# Nanobody edits against a BlaI/MecI/CopY family regulator

The target was a BlaI/MecI/CopY family transcriptional regulator from *Gemmiger formicilis*.

Target sequence: MGITENSLRMTLSENSVMQVLWNAKEPMTSRQIVEAVQAAGQATWEPRSVFVLLNKLMKKKLVHVVGYANVGGSIARRFEPTMTKAEYLAFVVMDELSEEELPEFLESFSKKENPIAS

Starting nanobody, numbered sequentially along its chain: EVQLVESGGGLVQAGGSLRLSCAASGSIADAFVVGWYRQAPGKQRVVVASINSFGRIKYSNSVKGRFTISRDNAKNTVYLQMNSLKPEDTAVYYCWLLLRGFDYYWGQGTQVTVSS

Predicted complex (target, then binder):
């Protein structure tokens, strides 16, 4: 099961970007992301690395471009997560669970919508 | 709320094939994950195949190479093609889905019996 699994795991640098994006009230430009990561005290990477990190996150399908903003006379992409933090963590848990453990995890979300007696 | 109805189970000899279908009462295009699990008598449930919202497909090692999961979003149907069936594949097969927002549904199941 493990050798062909798609891992959504992030490096610490990628995670710092995602934490800012998940906490944001609206989509952010790369400049806004750098400023927010620095303000949160989580900037362990050079500001110019934000584009490499965003490209990696988009390749993992954790981030997508949803619009554009005018920043200092230039057009900048606006980024947001493709899923909520809770959804991401659910994928991580599902990747870690065995095929025998996974049905119980899934059933924990059940409201018993399909019981025969309903 | 989504209802799932499995069909296509039955009795088949070892080496044979069956195609299971799972009709959903609502759209599966936005499903976070869809899949199949099975439960043999006296055994715990095990997930045999899944497709996530990115299109990534996973199989248990016991069925890899023999089973194929697919879906038809236009028909809101999930399929499990089961080839080269073995007696150990005998079980009740359930389709399931987890929607965005974490609503989980599963069907009533369909019996698959593989005779030697």
């Amino acid at each position: 099961m493990g050798i062909t699994e798609n891992s959504l795991r992030m490096t610490l640098s990628e995670n710092s970007v995602m934490q800012v994006l998940w906490n944001a009230k609206e989509p952010m430009t790369s400049r806004q992301i750098v400023e927010a990561v620095q303000a949160a005290g989580q900037a362990t990477w050079e500001p110019r690395s934000v584009f490499v990190l965003l490209n990696k996150l988009m390749k993992k399908k954790l981030v997508h471009v949803v619009g554009y903003a005018n920043v200092g006379g230039s057009i900048a992409r606006r980024f947001e997560p493709t899923m909520t933090k809770a959804e991401y963590l659910a994928f991580v848990v599902m990747d870690e669970l065995s095929e025998e453990e996974l049905p119980e995890f899934l059933e924990s979300f059940s409201k018993k919508e399909n019981p025969i007696a309903s | 709320e989504v209802q799932l109805v499995e069909s296509g189970g039955g009795l088949v000899q070892a080496g044979g094939s069956l195609r299971l279908s799972c009709a959903a009462s609502g759209s599966i295009a936005d499903a976070f994950v869809v899949g199949w699990y099975r439960q043999a008598p006296g055994k715990q449930r095990v997930v045999v195949a899944s497709i996530n919202s990115f299109g990534r497909i996973k199989y248990s090692n016991s069925v890899k190479g023999r089973f194929t999961i697919s879906r038809d979003n236009a028909k809101n149907t999930v399929y499990l093609q089961m080839n080269s069936l073995k007696p150990e594949d005998t079980a009740v097969y359930y389709c399931w889905l987890l929607l965005r927002g974490f609503d989980y549904y599963w069907g009533q199941g369909t019996q698959v019996t593989v005779s030697s």

All structures and effects on binding were predicted by computation, and none was measured.

## V33P/R100L/F102I

V33P/R100L/F102I was predicted to diminish binding greatly, and the mutant could not be placed reliably. Originally, binder V33 in CDR1 touched target F91 and M94. In CDR3, R100 formed a salt bridge with target E87, and F102 lay against target A86, E87, A90 and F109. Lost charge, altered packing or a backbone strained by proline could each have contributed.

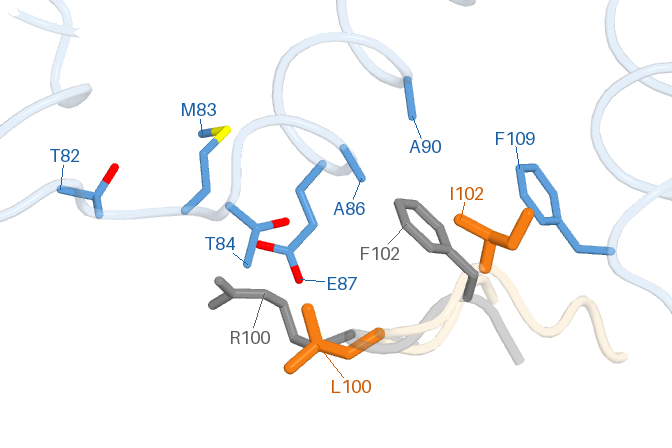
F102I and R100L overlaid on the parent pose near target E87 and F109, with old side chains gray, new ones orange and target residues blue. Only one of the repeated predictions is pictured each time, with dashes for its possible hydrogen bonds; the text goes by what most predictions agree on, which may be fewer bonds.

## F32L/R100N/Y104S

Predicted affinity was far lower for F32L/R100N/Y104S, with no dependable complex. Binder F32 had covered target E87, A90, F91 and M94, while binder Y104 had met target L106, E107, F109 and S110. Two rings and the charge facing target E87 disappeared together, so their effects were inseparable.

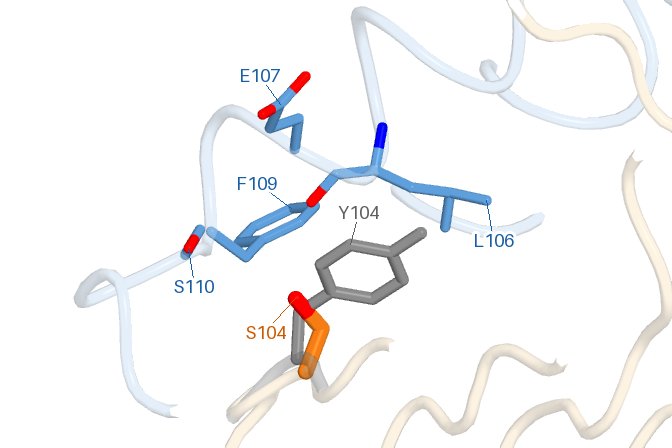
Y104S overlaid on the parent pose beside target L106, E107, F109 and S110.

## F54H/Y104S

F54H/Y104S scored far below the parent sequence, and its placement was uncertain. F54 in CDR2 had rested on target K61, M83 and F91. Histidine is more polar and may have suited that patch poorly, while serine again removed the ring at binder position 104.

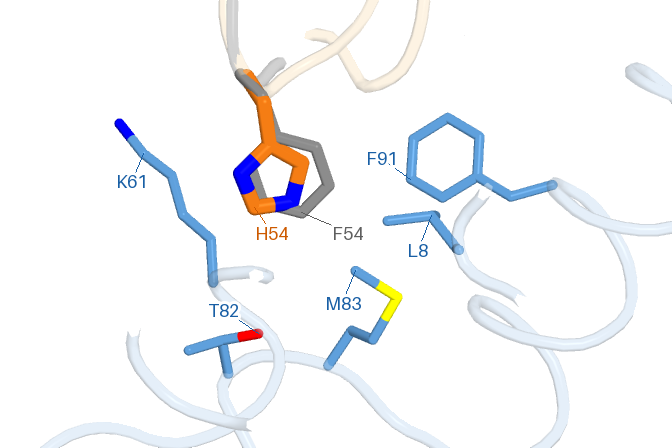
F54H superimposed on the parent pose near target K61, M83 and F91.

## V33I/F102W/Y104W

V33I/F102W/Y104W was computed to be strongly unfavorable. All three edits enlarged binder side chains already lying against target helices. Crowding was plausible, although no trustworthy structure emerged to show it.

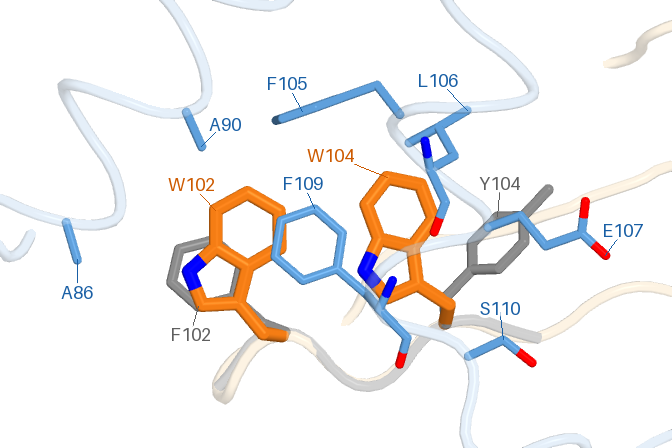
Y104W and F102W overlaid on the parent pose near target A90, L106 and F109.

## W96V/Y104R

W96V/Y104R was predicted to be very harmful, leaving the binding mode unresolved. Both original CDR3 rings had touched target L106. A small valine and a charged arginine probably covered this hydrophobic residue less well.

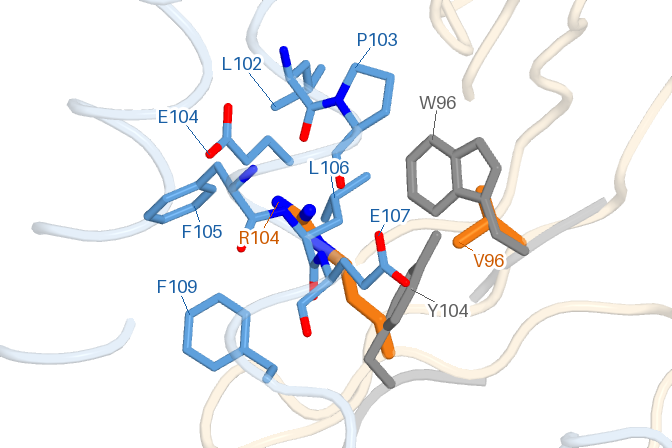
Y104R and W96V superimposed on the parent pose around target L106 and E107.

## F32L/R56Y

F32L/R56Y was predicted to boost binding, and this mutant became the parent sequence. R56 in CDR2 had hydrogen-bonded to the backbone of target N6. Tyrosine instead met target F91 and M94 and hydrogen-bonded to D95, a mixed surface suited to a ring with a polar tip. Binder L32 touched target A86, E87 and A90. The pose also shifted, with binder F54 trading target K61 and F91 for I3 and E87, and neither edit could be credited alone.

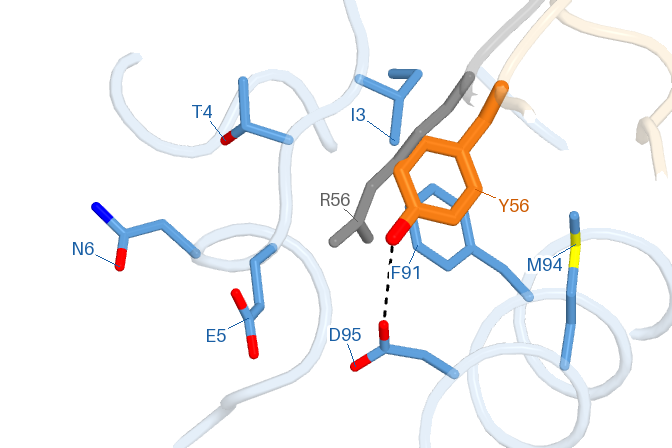
R56Y with target N6, F91, M94 and D95.

## V33S/L99S

V33S/L99S scored far below the new parent sequence. Binder position 33 still touched target M94, and binder position 99 had no persistent contact before or after. Nearby, binder L32 lost target A90 and binder Y56 lost target M94, but other contacts formed. These exchanges did not clearly explain so large a decline.

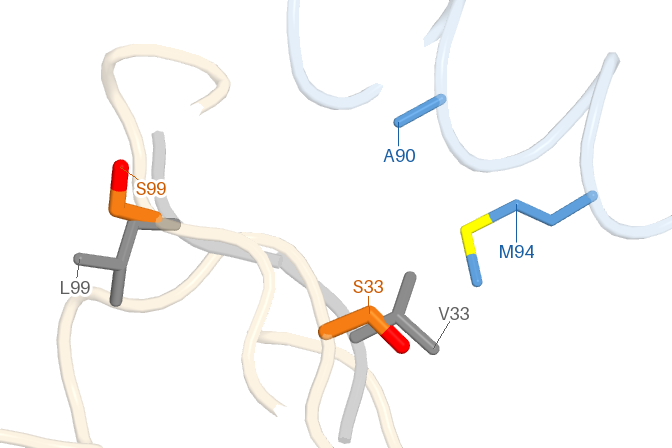
V33S and L99S with target A90 and M94.

## I57M/K58N/D103Y

For I57M/K58N/D103Y, predicted affinity was much lower and no credible pose emerged. Binder I57 had only grazed target M94, whereas binder K58 had leaned on it and hydrogen-bonded to the backbone of target D95. Shortening that lysine may have mattered, as may removing the salt bridge between binder D103 and target K111.

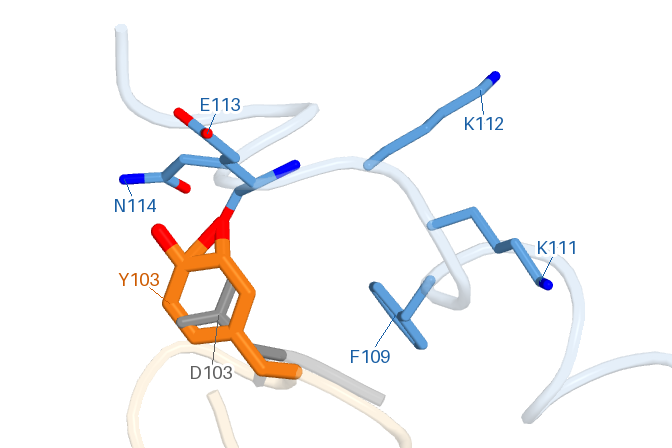
D103Y near target F109, K111 and K112.

## L32M/W96M

L32M/W96M was computed to be highly unfavorable, with no settled placement. Binder L32 had contacted target A86, E87 and A90, and binder W96 had covered target L102 and L106. Flexible methionines kept both sites nonpolar, suggesting that shape also mattered.

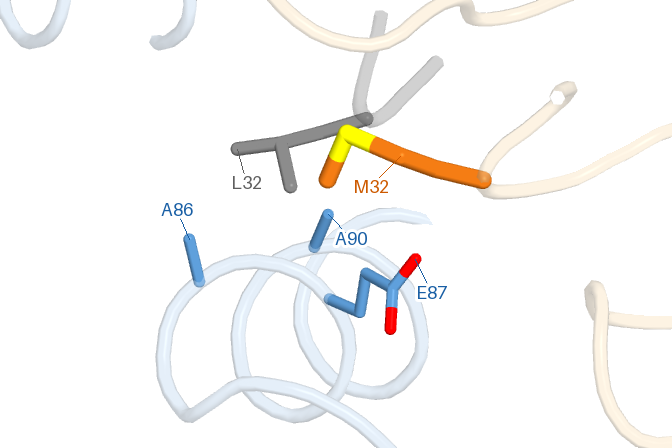
L32M beside target A86, E87 and A90.

## L32F/D103A

L32F/D103A was predicted to diminish binding sharply. The restored binder F32 touched only target E87, losing leucine's contacts with target A86 and A90. Binder A103 gave up the salt bridge to target K111 and made no lasting contact in its place. Either loss could have been responsible.

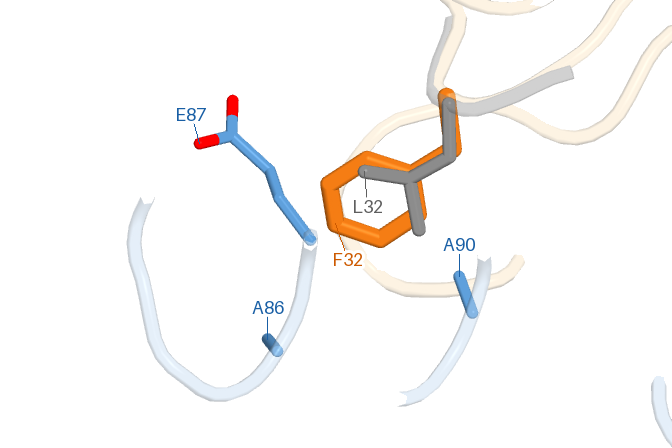
L32F beside target A86, E87 and A90.

## S50D/R100K

S50D/R100K was predicted to be very harmful, and its complex remained uncertain. S50 in CDR2 had lightly brushed target M94, so aspartate may have put a charge against a nonpolar surface. Lysine kept the charge of binder R100, but perhaps not its geometry against target E87.

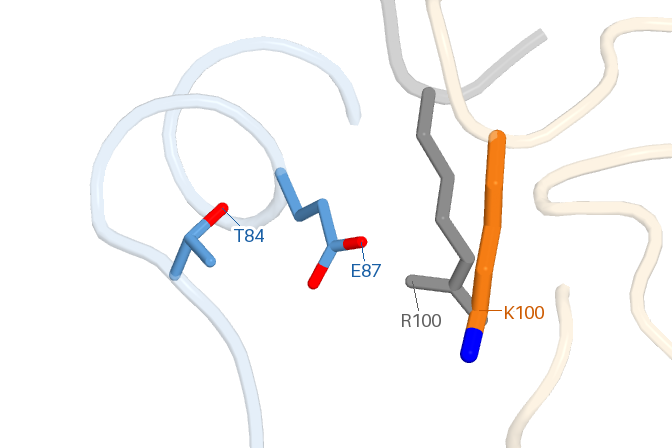
R100K near target T84 and E87.

## S50W/N52S/Y104F

Predicted affinity was higher for S50W/N52S/Y104F, and all three edits were carried forward. Binder W50 covered target F91 and M94, plausibly filling hydrophobic space that serine had left open. Binder position 52 switched from target M94 to F91. Binder F104 retained target L106, E107 and F109 and added a hydrogen bond between its backbone and that of F109. The pose shifted too, bringing framework Y37 against target P103 and into a hydrogen bond with target E107, so the gain may have had several sources.

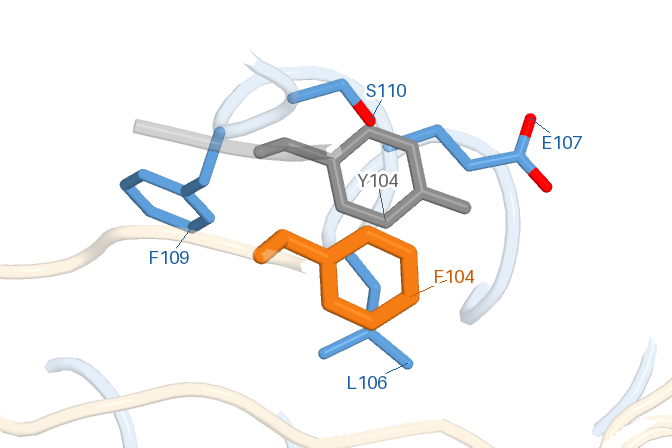
Y104F with target L106, E107, F109 and S110.

## F54Y/Y56E/L98G

F54Y/Y56E/L98G scored far below the updated parent sequence and could not be positioned with confidence. Binder Y56 had hydrogen-bonded to target D95, which glutamate might repel. Glycine removed the binder L98 side chain from target F109, and tyrosine added a hydroxyl where binder F54 had met target L8, K61, M83 and F91.

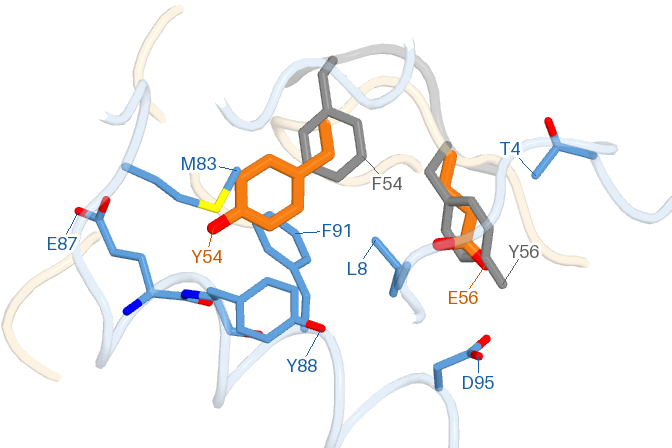
F54Y and Y56E overlaid on the parent pose near target L8, M83, F91 and D95.

## Y59S/F102V

Y59S/F102V was computed to be unfavorable. Binder V102 kept target F109 but lost A86, E87 and A90, suggesting that valine was too short to span the two helices. Binder position 59 lost only a marginal contact with target I3, although it could also have contributed.

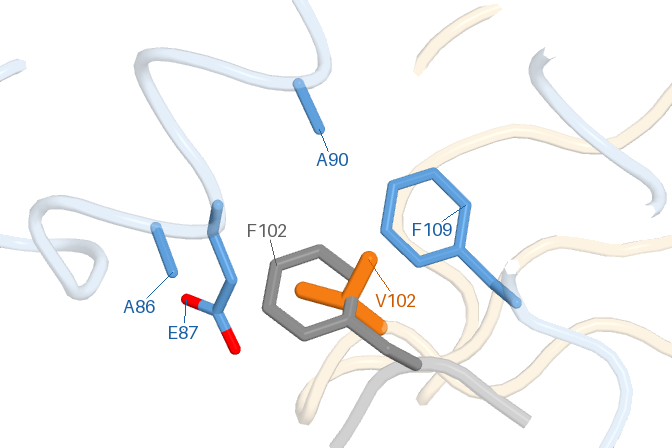
F102V with target A86, E87, A90 and F109.

## L32F/F102L

L32F/F102L scored above the parent sequence and replaced it. Unlike valine, binder L102 preserved contact with target A86, E87, A90 and F109, and the neighboring G101 backbone gained a hydrogen bond to target E87. Binder F32 kept target E87 and F91 and added M83. L32F had earlier appeared in a much poorer mutant, so either its effect depended on context or the accompanying edits drove the outcomes.

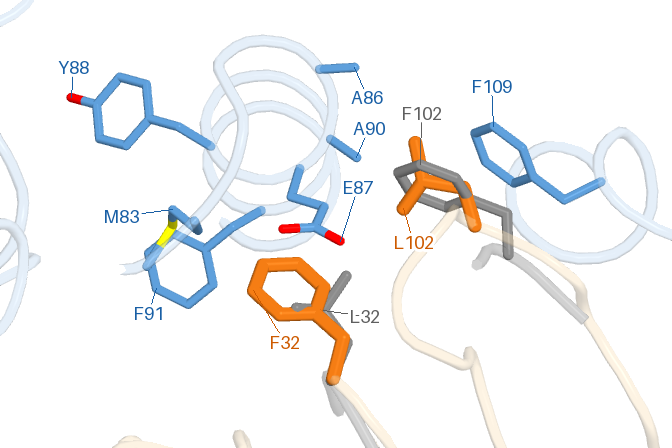
F102L and L32F with target M83, E87, F91 and F109.

## V33R/R100W/D103N

Predicted affinity was far lower for V33R/R100W/D103N, which yielded no reliable complex. The edits removed the binder charges paired with target E87 and K111. They also put a long, charged side chain where binder V33 had touched target M94, probably a poor match.

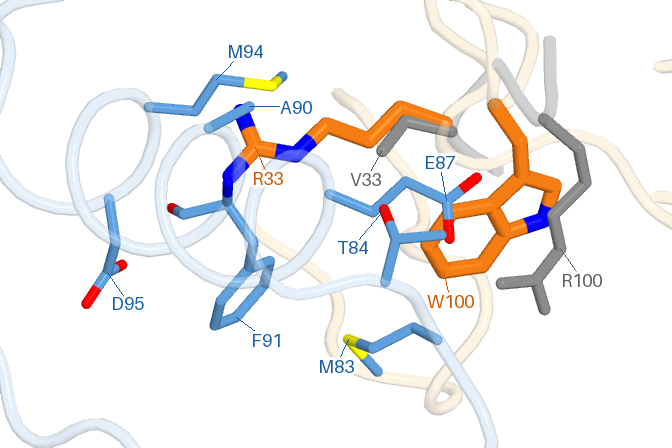
V33R and R100W superimposed on the parent pose near target E87, F91 and M94.

## S50W/N52S/R56Y/F102L/Y104F

The best design carried S50W/N52S/R56Y/F102L/Y104F, with binder position 32 returned to phenylalanine. It scored far above the starting nanobody, and its interface was predicted with confidence.

Final sequence: EVQLVESGGGLVQAGGSLRLSCAASGSIADAFVVGWYRQAPGKQRVVVAWISSFGYIKYSNSVKGRFTISRDNAKNTVYLQMNSLKPEDTAVYYCWLLLRGLDFYWGQGTQVTVSS

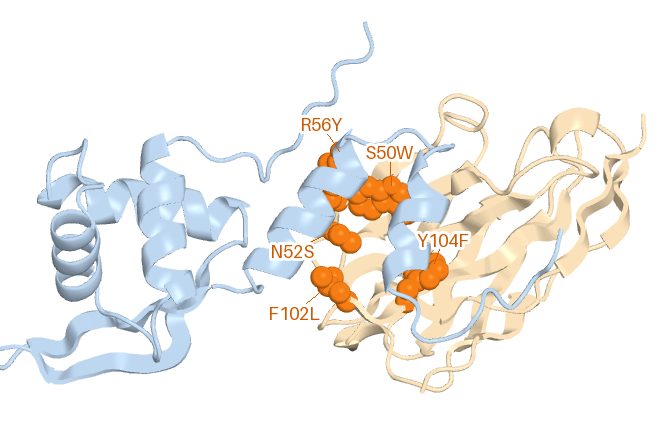
The final complex, with the target pale blue, the binder pale orange and side chains differing from the start as orange spheres.

The predictions favored hydrophobic cover over target M83, F91 and M94, supplied by binder F32, V33, W50 and F54, with binder Y56 adding a hydrogen bond to target D95. Binder W96, L98 and F104 covered the helix bearing target L106 and F109. Between the helices, binder position 102 appeared to need the reach of leucine or phenylalanine.

Around this core, the favored design paired binder R100, D103, K58 and R45 with target E87, K111, D95 and E107, respectively. Framework V46 and V47 lay along the target loop at E99.

Because edits always came in groups, individual preferences remained inferences. The predictions argued against removing the CDR3 salt bridges, placing charges at binder position 33 or 50 or an acid at 56, stripping the rings from binder positions 96 and 104, and enlarging both 102 and 104 to tryptophan.